# Study Guide: What an Antibody Needs to Grip Acyl Carrier Protein

The target is acyl carrier protein from Bacillaceae, a small helical protein that carries growing fatty acid chains during their synthesis; the sequence used here may be one domain of it.

Target sequence: MKIAFEIVAKHISEIAHVPIDNIKKESKFQDDLGIDSLKLVNLFIQLAEVTGVEFNRFLLAEDLKTVGGIYFAITKGEDNDNN

The binder is an antibody Fv, with a heavy chain (HC) and a light chain (LC), each numbered sequentially from its first residue.

Starting binder: VH: QVQLVESGGGVVQPGRSLRLSCAASGFTFSNYVMHWVRQAPGKGLEWVALILSDGSKKYYSDSVKGRFTISRDNSKNTLYLQLKSLRPDDTAVYYCVGFGMLDFSFFIIHWGQGTLVTVSS VL: DIQMTQSPSSLSASIGDRVTITCRASRHIDKALNWYQHKPGRAPKLLIYEASKLEAGVPSRFSGSGSGTDFTFTISSLQPEDFATYYCQQLNSIPWAFGGGTKVDIK

The two are predicted to dock like this:
């Protein structure tokens, strides 16, 4: 079962104290949400905890700059290919 | 330039308490997740405890939970480990370790030199 | 919790030898694995991250490979300064556990 983007966005909003309306897949953590890379490790540990995915999803992610990149990291390896 | 300097180690009797400190310099301490790793004589590295950069959550290994308390004071750039109800098998060199991310691309690990805790009669 | 089984626990080798150390994770950890060199009285030094990526300033004789549960660390030609204990560490999930270590002694 693939977690919905809206659920992940809600978690990011709660952890990082960012209005949920500001959180879109194209949102950049630094430029759009005010979250610099030095604080992202804290976010990733907590996000792993609340979503139930393992921290390695973030450690090994290809795009750490955008919310969409993190959403892809969270949902990577879930069966999104029905065919 | 980056430094993590542990202090507070020493020889203590079983059942006693000790407080370790780790002074940080050369990086923005408040942005790092911090943790303690220990090494008993003749044994490997063992993860002990971790605290989030703002102190909001703390995590412990099963071997120390209920006895050790990790804490930090970001205004003093200092990490702490309170060791209570010490046992001989807590004898180890204790390392302060920082874990962060630089430039949205690289994870960074900083290690201290360690401080020795000896628990013996 | 993830257990890391590292082998051998110790080895003796001559300068110039190829040295191979393995770690096995109790669960799939993808490539979330670091390798460290640790010398007595010194802080551990990161050599390899993400299972196979060489840390900056680390000599190219050090390498890592593997994914999933089985990982290998190699020193292609052992040098006198490589006397140390080597550790793997999983960063798949907290607690970020270490392997038991491999002490490398020169024969």
């Amino acid at each position: 079962m693939k977690i919905a983007f809206e659920i992940v966005a809600k978690h990011i909003s709660e952890i990082a104290h960012v209005p949920i309306d500001n959180i879109k897949k194209e949102s950049k953590f630094q430029d759009d949400l005010g979250i610099d890379s030095l604080k992202l490790v804290n976010l990733f540990i907590q996000l792993a905890e609340v979503t139930g995915v393992e921290f390695n999803r973030f450690l090994l992610a290809e795009d750490l700059k955008t919310v969409g990149g993190i959403y892809f990291a969270i949902t990577k390896g879930e069966d999104n290919d029905n065919n | 330039q980056v430094q993590l300097v542990e202090s507070g180690g020493g020889v203590v009797q079983p059942g006693r308490s000790l407080r370790l400190s780790c002074a940080a310099s050369g990086f923005t301490f408040s942005n790092y997740v911090m943790h303690w790793v220990r090494q008993a004589p003749g044994k490997g590295l063992e993860w002990v405890a971790l605290i989030l950069s703002d102190g909001s959550k703390k995590y412990y290994s099963d071997s120390v939970k209920g006895r050790f308390t990790i804490s930090r004071d970001n205004s003093k750039n200092t990490l702490y480990l309170q060791l209570k109800s010490l046992r001989p098998d807590d004898t180890a060199v204790y390392y302060c370790v920082g874990f962060g991310m630089l430039d949205f691309s690289f994870f960074i690990i900083h290690w201290g030199q360690g401080t020795l805790v000896t628990v013996s009669s | 919790d993830i257990q890391m089984t590292q082998s051998p626990s110790s080895l003796s080798a001559s300068i110039g030898d190829r040295v191979t150390i393995t770690c096995r994770a109790s669960r799939h950890i993808d490539k979330a694995l670091n390798w460290y060199q640790h010398k007595p009285g010194r802080a551990p030094k990161l050599l390899i991250y993400e299972a196979s990526k060489l840390e900056a300033g680390v000599p190219s004789r050090f390498s890592g490979s593997g994914s999933g549960t089985d990982f290998t660390f190699t020193i292609s030609s052992l040098q006198p300064e490589d006397f140390a204990t080597y550790y793997c560490q999983q960063l798949n999930s907290i607690p970020w556990a270490f392997g038991g270590g491999t002490k490398v002694d020169i024969k």

The site is a largely greasy helical surface with a polar, partly acidic rim. On the target, L38, V41, N42, I45 and Q46 lie along one helix, F55, N56, L59 and L60 lie on another, and E54, L64 and K65 sit in loops nearby. In the starting model, the HC covers the first helix: V33 and L52 rest on target I45, K57 forms a salt bridge with target E49, and the third heavy loop (CDR-H3) places M101, F104 and F107 over greasy residues. The LC covers the second helix and its rim, with R27 paired to target E54 and N92 bonded to target E54 and N56.

Structures and outcomes alike are computed: each change is judged by how a structure prediction model rates the interface, not by measurement. Each mutant is compared with the template, meaning the best design so far.

## Mutant 1: LC I29Y/S93D

Problem: True or false: LC I29Y/S93D, in CDR-L1 and CDR-L3, makes the binder a weaker binder of the target.

Solution: False; its predicted binding barely shifts, and the template stays as it is. LC I29 only grazes target N56, while Y29 gains a hydrogen bond to N56 through its backbone. LC S93 has slight contact with target F55, and D93 adds an equally slight one with E54. Both positions are lightly used, which probably explains the small effect.

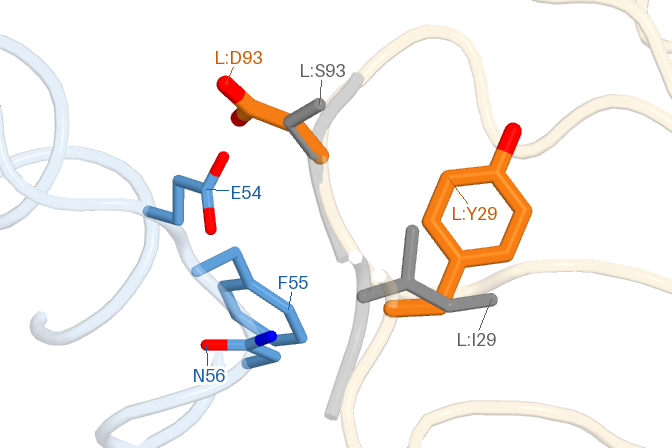
Close-up of LC I29Y/S93D with target E54, F55 and N56; the old side chains are gray, the new ones orange and the target's residues blue. Here and below, any dashes link polar atoms that lie close in one sampled model; only those that persist from model to model count as bonds in the text.

## Mutant 2: HC M101F/L102R with LC N92E

Problem: Does HC M101F/L102R, in CDR-H3, combined with LC N92E, in CDR-L3, improve binding to the target?

Solution: No, it is predicted to make binding worse, so the template is kept. In the template, HC M101 nestles among target S37, L40, F44 and L64, HC L102 has no steady contact, and LC N92 bonds to target E54 and N56. The mutant's pose is too uncertain to show what replaces these contacts. One likely problem is charge, since E92 puts an acid where N92 met the acidic E54, but the three replacements cannot be separated.

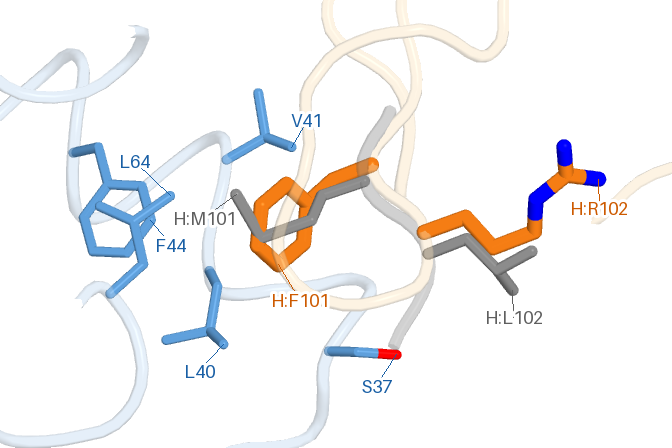
Close-up of HC M101F/L102R with target S37, L40, V41, F44 and L64.

## Mutant 3: HC F99V/M101L

Problem: Say we engineer HC F99V/M101L into CDR-H3. Gain, loss, or no real change in binding?

Solution: No real change is predicted, and the template stands. HC F99 lies against target V41 and F55, whereas the smaller V99 only brushes V41. HC L101 keeps all of M101's greasy neighbors, S37, L40, F44 and L64, and adds backbone hydrogen bonds to target S37 and L38. Leucine probably suits this pocket because it is greasy and similar in size to methionine. Its added contacts may offset what V99 gives up.

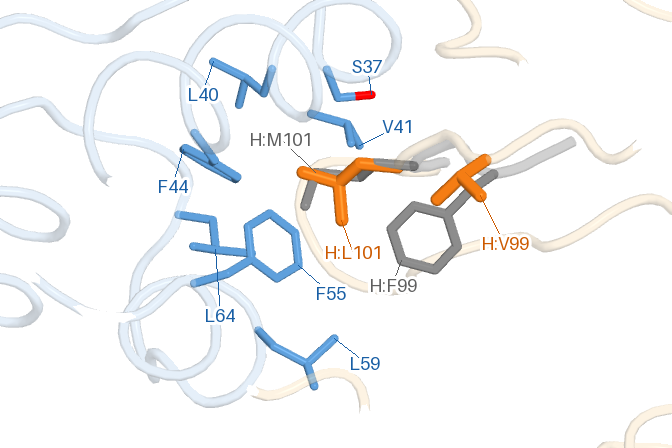
Close-up of HC F99V/M101L with target S37, L40, V41, F44, F55, L59 and L64.

## Mutant 4: HC S105G with LC N92A

Problem: Does the HC S105G/LC N92A variant, changed in CDR-H3 and CDR-L3, still hold onto the target as well as before?

Solution: Yes, and even better, by prediction; this mutant becomes the new template. LC A92 loses the side-chain bonds of N92 to target E54 and N56, but keeps the backbone pairing with F55 and N56. HC S105 has no steady contact, and G105 only skims target L64. Nearby, HC F104 shifts onto L64 and away from Q30 and D36. The gain may come from that greasier placement of F104, though the pair does not show which replacement matters.

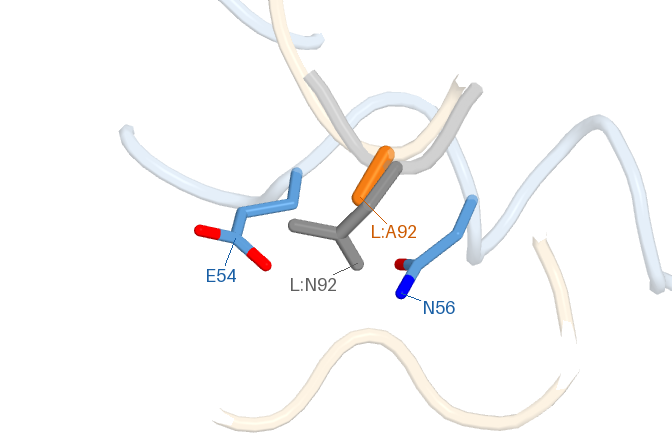
Close-up of LC N92A with target E54 and N56.

## Mutant 5: LC L91I/A92D

Problem: Does LC L91I/A92D, two neighboring replacements in CDR-L3, make this binder stickier to the target?

Solution: No, it is predicted to be far less sticky, and the template is unchanged. LC L91 lightly touches target F55, N56 and L59, while A92 sits on N56 and pairs with F55 and N56 through its backbone. The mutant's contacts cannot be read with confidence. D92 would bring a negative charge close to target E54, a plausible source of repulsion, but L91I may share the blame.

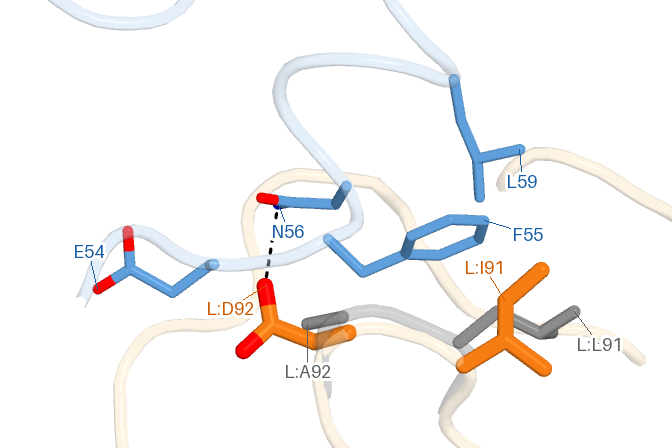
Close-up of LC L91I/A92D with target E54, F55, N56 and L59.

## Mutant 6: HC L52N/F104M

Problem: Is binding to the target preserved, improved, or reduced following HC L52N, in CDR-H2, and F104M, in CDR-H3?

Solution: Reduced, and by a large margin in the prediction; the template remains. HC L52 covers target N42, I45 and Q46, while HC F104 covers S37, L40, L64 and K65. No dependable contacts are modelled for the replacements. The likely loss is greasy cover, since N52 is polar and M104 lacks an aromatic ring, but the two effects are not isolated.

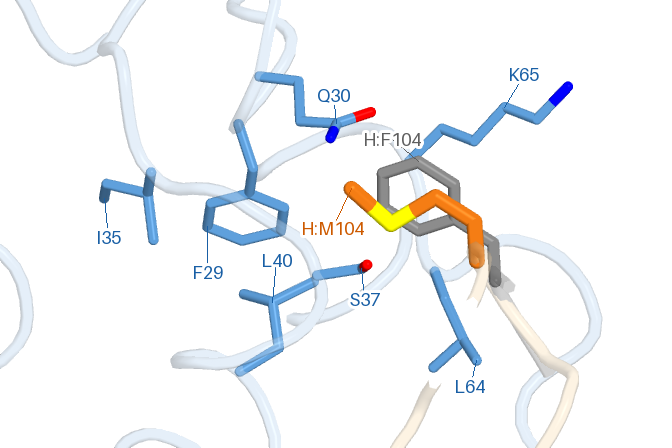
Close-up of HC F104M with target F29, Q30, I35, S37, L40, L64 and K65.

## Mutant 7: HC F107G with LC E50K

Problem: True or false: HC F107G, in CDR-H3, together with LC E50K, in CDR-L2, makes the binder a weaker binder of the target.

Solution: True, it is predicted to become weaker, and the template is retained. HC F107 rests on target V41, L59 and L64, and LC E50 lies along L60. The new pose is unclear. Glycine has no side chain to replace the ring's contacts, which may contribute, but nothing shows how much of the loss belongs to E50K.

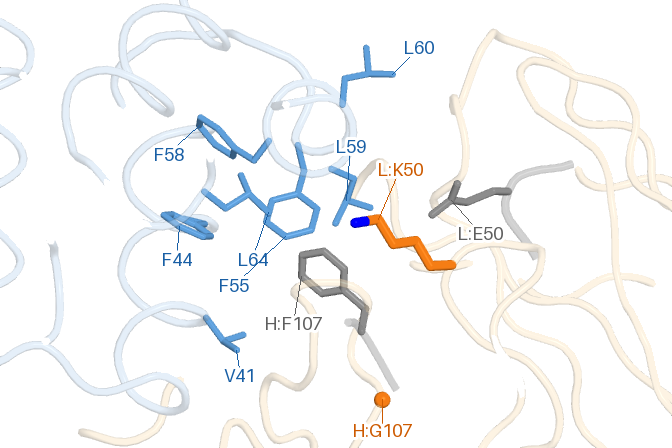
Close-up of HC F107G and LC E50K with target V41, F44, F55, F58, L59, L60 and L64.

## Mutant 8: HC L52S with LC L91I

Problem: Does HC L52S, in CDR-H2, paired with LC L91I, in CDR-L3, improve binding to the target?

Solution: No, it is predicted to make binding far worse, so the template holds. HC L52 spans target N42, I45 and Q46; LC L91 makes light contact with F55, N56 and L59. Neither replacement has a reliable modelled position. Serine is smaller and more polar than leucine, so it probably covers I45 poorly. L91I again comes with a partner, so its own effect stays unknown.

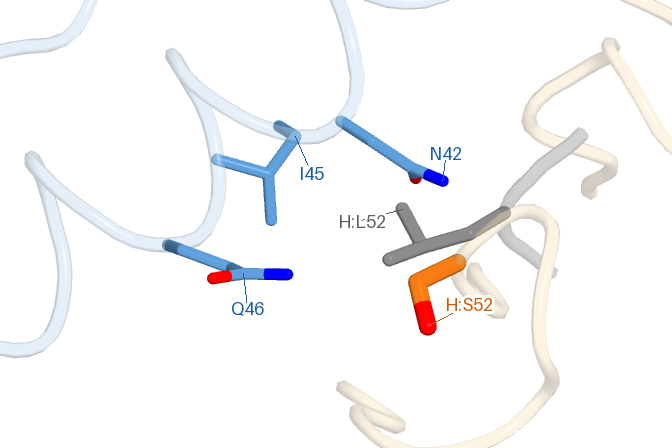
Close-up of HC L52S with target N42, I45 and Q46.

## Mutant 9: LC R27W/S93I

Problem: Say we engineer LC R27W/S93I into CDR-L1 and CDR-L3. Gain, loss, or no real change in binding?

Solution: No real change is predicted, and the template carries on. LC R27 forms a salt bridge with target E54; W27 gives that up but makes a hydrogen bond to the same residue. LC I93 stays against E54, just as S93 does. The retained contacts with E54 probably account for the small effect.

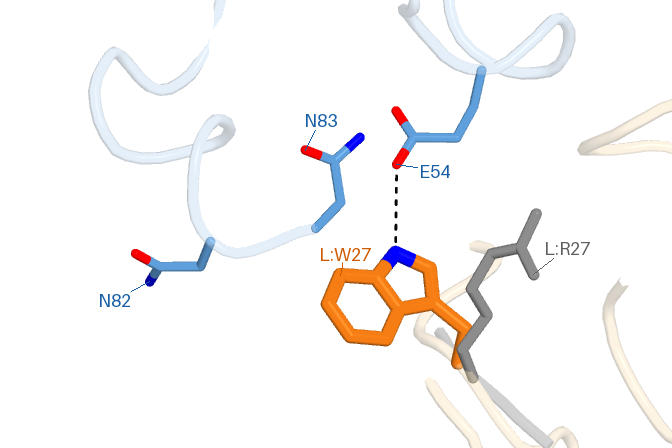
Close-up of LC R27W with target E54, N82 and N83.

## Mutant 10: HC S53Y/F104K with LC R27Q

Problem: Does the HC S53Y/F104K/LC R27Q variant, changed in CDR-H2, CDR-H3 and CDR-L1, still hold onto the target as well as before?

Solution: No, it is predicted to hold on far less well, and the template is not replaced. HC S53 bonds to target N42 through both backbone and side chain, HC F104 covers S37, L40, L64 and K65, and LC R27 pairs with E54. The mutant offers no trustworthy view of these contacts. K104 trades an aromatic ring for a charge beside target K65, a likely weakness, though any of the three replacements could contribute.

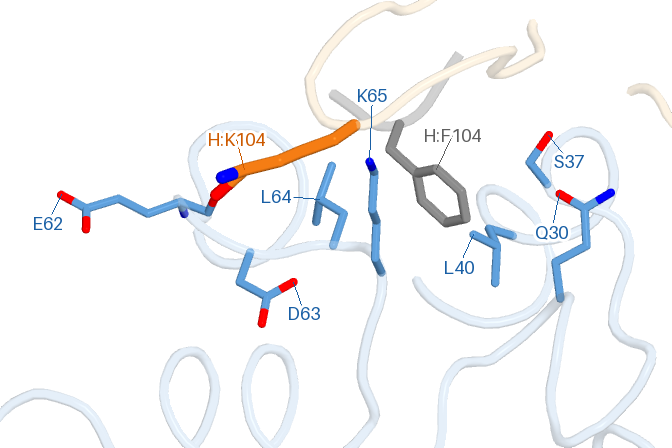
Close-up of HC F104K with target Q30, S37, L40, E62, D63, L64 and K65.

## Mutant 11: HC N31S with LC A32I

Problem: Does HC N31S, in CDR-H1, with LC A32I, in CDR-L1, make this binder stickier to the target?

Solution: No, less sticky, according to the prediction; the template stays. HC N31 lies against target L38, and LC A32 fits against N56. The mutant's contacts are not resolved well enough to compare. Isoleucine is bulkier than alanine and may crowd N56, but the loss could equally involve N31S.

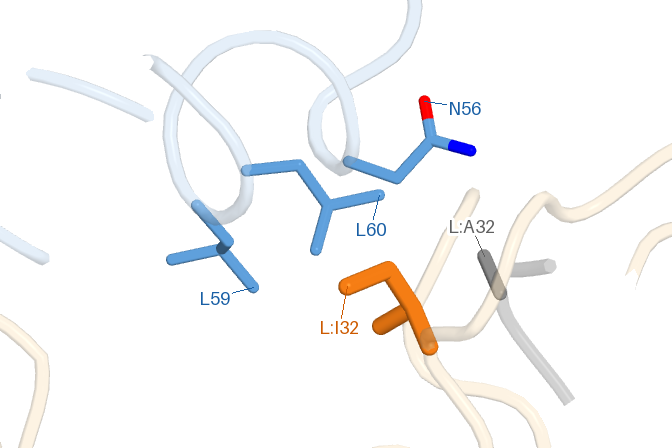
Close-up of LC A32I with target N56, L59 and L60.

## Mutant 12: HC F106K/F107P

Problem: Is binding to the target preserved, improved, or reduced following HC F106K/F107P, two neighboring replacements in CDR-H3?

Solution: Improved, by prediction, and both replacements pass into the new template. HC F106 has no steady contact with the target, and neither does K106. HC F107 gives up target V41, L59 and L64 when it becomes proline. Elsewhere, HC Y32 now meets L38, V33 reaches N42 and L50 reaches I45. These new contacts may compensate for the lost ring, but they do not show why the loop change brings them about.

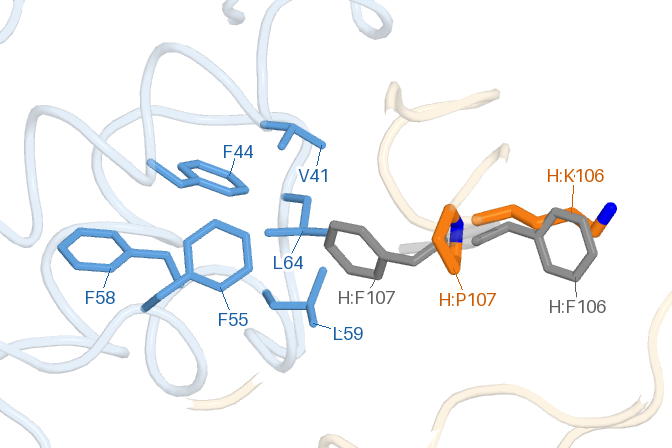
Close-up of HC F106K/F107P with target V41, F44, F55, F58, L59 and L64.

## Mutant 13: HC I109F with LC A92S/S93V

Problem: True or false: HC I109F, in CDR-H3, with LC A92S/S93V, in CDR-L3, makes the binder a weaker binder of the target.

Solution: False, it is predicted to become a stronger binder, and it becomes the template. LC S92 keeps A92's backbone pairing with target F55 and N56 and adds hydrogen bonds to E54 and N56. LC V93 sits more firmly against E54 than S93 does, and LC K31 now reaches L60. HC residue 109 has no steady target contact before or after. Serine's small polar side chain probably helps, but its share of the gain is not isolated.

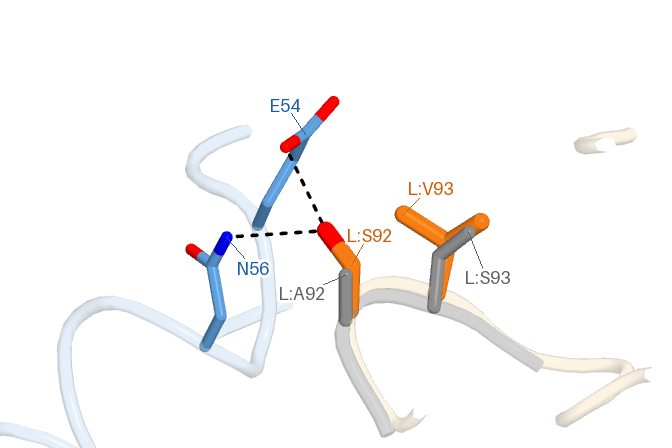
Close-up of LC A92S/S93V with target E54 and N56.

## Mutant 14: HC N31D/P107D

Problem: Does HC N31D/P107D, in CDR-H1 and CDR-H3, improve binding to the target?

Solution: No, it is predicted to be roughly neutral, so the template is kept. HC D31 still lies against target L38 and K39, as N31 does, but now sits near the like-charged D36. HC residue 107 only grazes L59 in either form. HC L102 picks up contact with L38. The preserved contacts at position 31 probably limit any harm from the added charge.

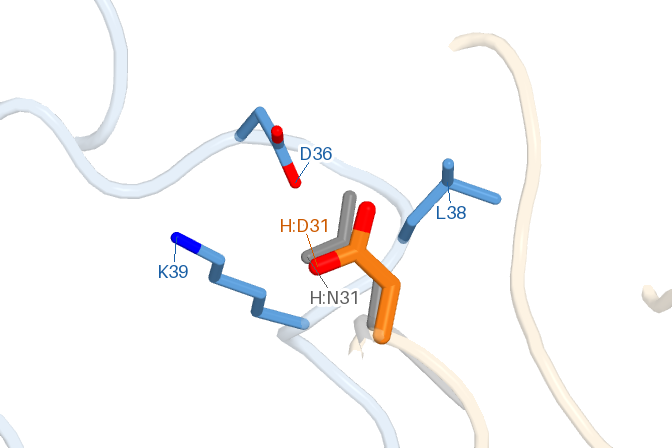
Close-up of HC N31D with target D36, L38 and K39.

## Mutant 15: HC Y59W/F104E

Problem: Say we engineer HC Y59W, in CDR-H2, and F104E, in CDR-H3, into the binder. Gain, loss, or no real change in binding?

Solution: Loss, and a large one in the prediction; the template survives. HC F104 covers target Q30, S37, L40, L64 and K65 and bonds to S37 through its backbone, while E104 merely grazes L64. HC W59 still rests on I45 but loses Y59's hydrogen bond to E49. HC M101 also loses its backbone bonds to S37 and L38. A charged side chain is probably a poor stand-in for an aromatic ring on this greasy patch, though Y59W may add to the damage.

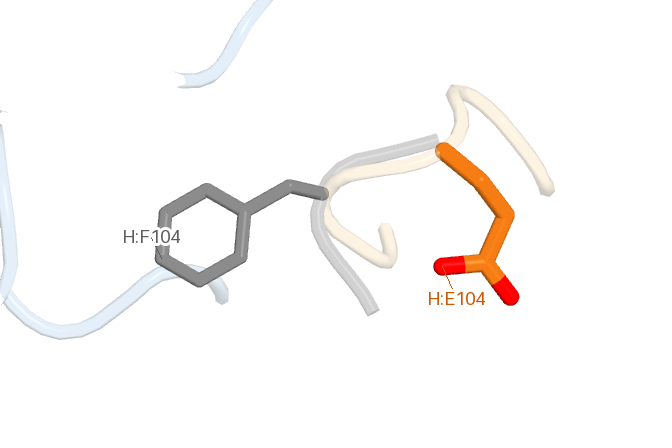
Close-up of HC F104E, with the old binder laid onto the new pose and no target residue close enough to be drawn.

## Mutant 16: HC Y32H/L52Q

Problem: Does the HC Y32H/L52Q variant, changed in CDR-H1 and CDR-H2, still hold onto the target as well as before?

Solution: No, it is predicted to hold on far less well, and the template is untouched. HC Q52 still meets target N42 and Q46, and its side chain bonds to N42's backbone, but it loses I45. HC H32 keeps only a trace of Y32's contact with L38. The new hydrogen bond probably does not repay the lost greasy contact, though Y32H may also contribute.

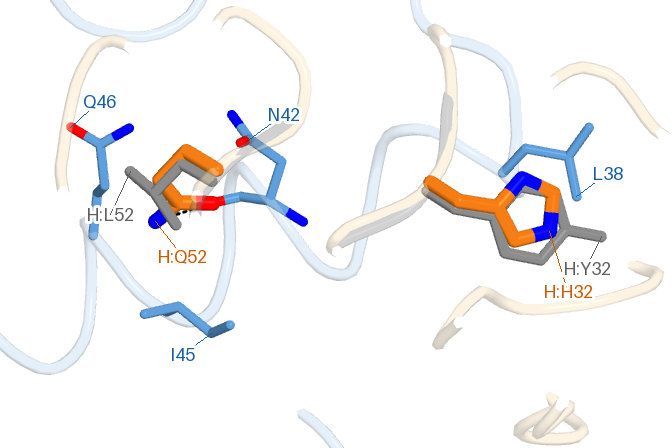
Close-up of HC Y32H/L52Q with target L38, N42, I45 and Q46.

## Mutant 17: HC S56T with LC S92Q

Problem: Does HC S56T, in CDR-H2, with LC S92Q, in CDR-L3, make this binder stickier to the target?

Solution: No, it is predicted to be less sticky, and the template remains in place. LC Q92 keeps every bond that S92 makes to target E54, F55 and N56, and even rests against E54. HC T56 drops S56's faint contact with Q46. Meanwhile LC R27 loses its salt bridge with E54. The longer glutamine may disturb that pairing, but the replacements are not separated.

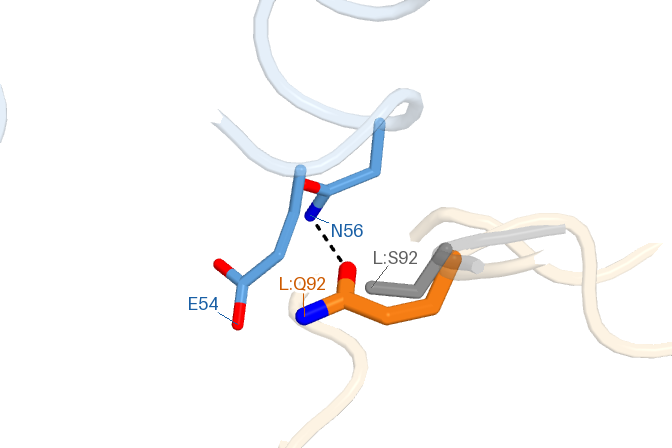
Close-up of LC S92Q with target E54 and N56.

## The best design

The best design is mutant 13. Relative to the start, it carries HC S105G/F106K/F107P/I109F and LC N92S/S93V. It is predicted to bind far better than the starting binder, with moderate confidence in its modelled interface.

Final binder: VH: QVQLVESGGGVVQPGRSLRLSCAASGFTFSNYVMHWVRQAPGKGLEWVALILSDGSKKYYSDSVKGRFTISRDNSKNTLYLQLKSLRPDDTAVYYCVGFGMLDFGKPIFHWGQGTLVTVSS VL: DIQMTQSPSSLSASIGDRVTITCRASRHIDKALNWYQHKPGRAPKLLIYEASKLEAGVPSRFSGSGSGTDFTFTISSLQPEDFATYYCQQLSVIPWAFGGGTKVDIK

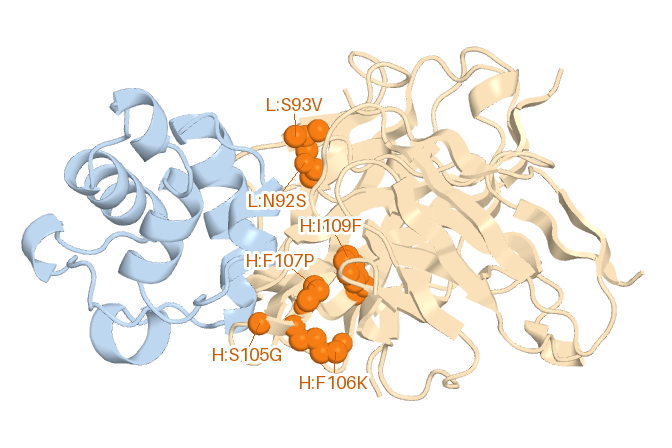
The whole final complex, with the target pale blue, the binder pale orange and the side chains that differ from the start shown as orange spheres.

## What this target wants from a binder

The predictions favor greasy side chains over the target's helical surface. HC position 52 should stay leucine over I45: asparagine, serine and glutamine all accompany large losses. HC position 104 should stay phenylalanine near L40 and L64, since methionine, lysine and glutamate fare just as badly. Each of those mutants carries other replacements, so the evidence is consistent rather than isolated. At HC 101, methionine works and leucine seems tolerated.

At the polar rim, the predictions favor a small, uncharged residue at LC 92. Alanine and serine both appear in improved designs, while aspartate, glutamate and glutamine appear in weaker ones. Acids look risky there, beside target E54, yet the neutral result with LC S93D warns against extending that rule to the next position. LC R27 can pair with E54, but tryptophan seems an acceptable alternative. Keeping HC K57 opposite target E49 also makes sense on charge, although that position is never tested.

Some positions resist simple rules. HC 107 does well as proline and tolerates aspartate, but glycine appears in a weaker mutant, so its direct contacts are not the whole story. LC L91I appears only in mutants with large losses, always with a partner, so leucine is the cautious choice. Above all, the predictions favor preserving the greasy core and making small adjustments around it, rather than trading core contacts for extra hydrogen bonds.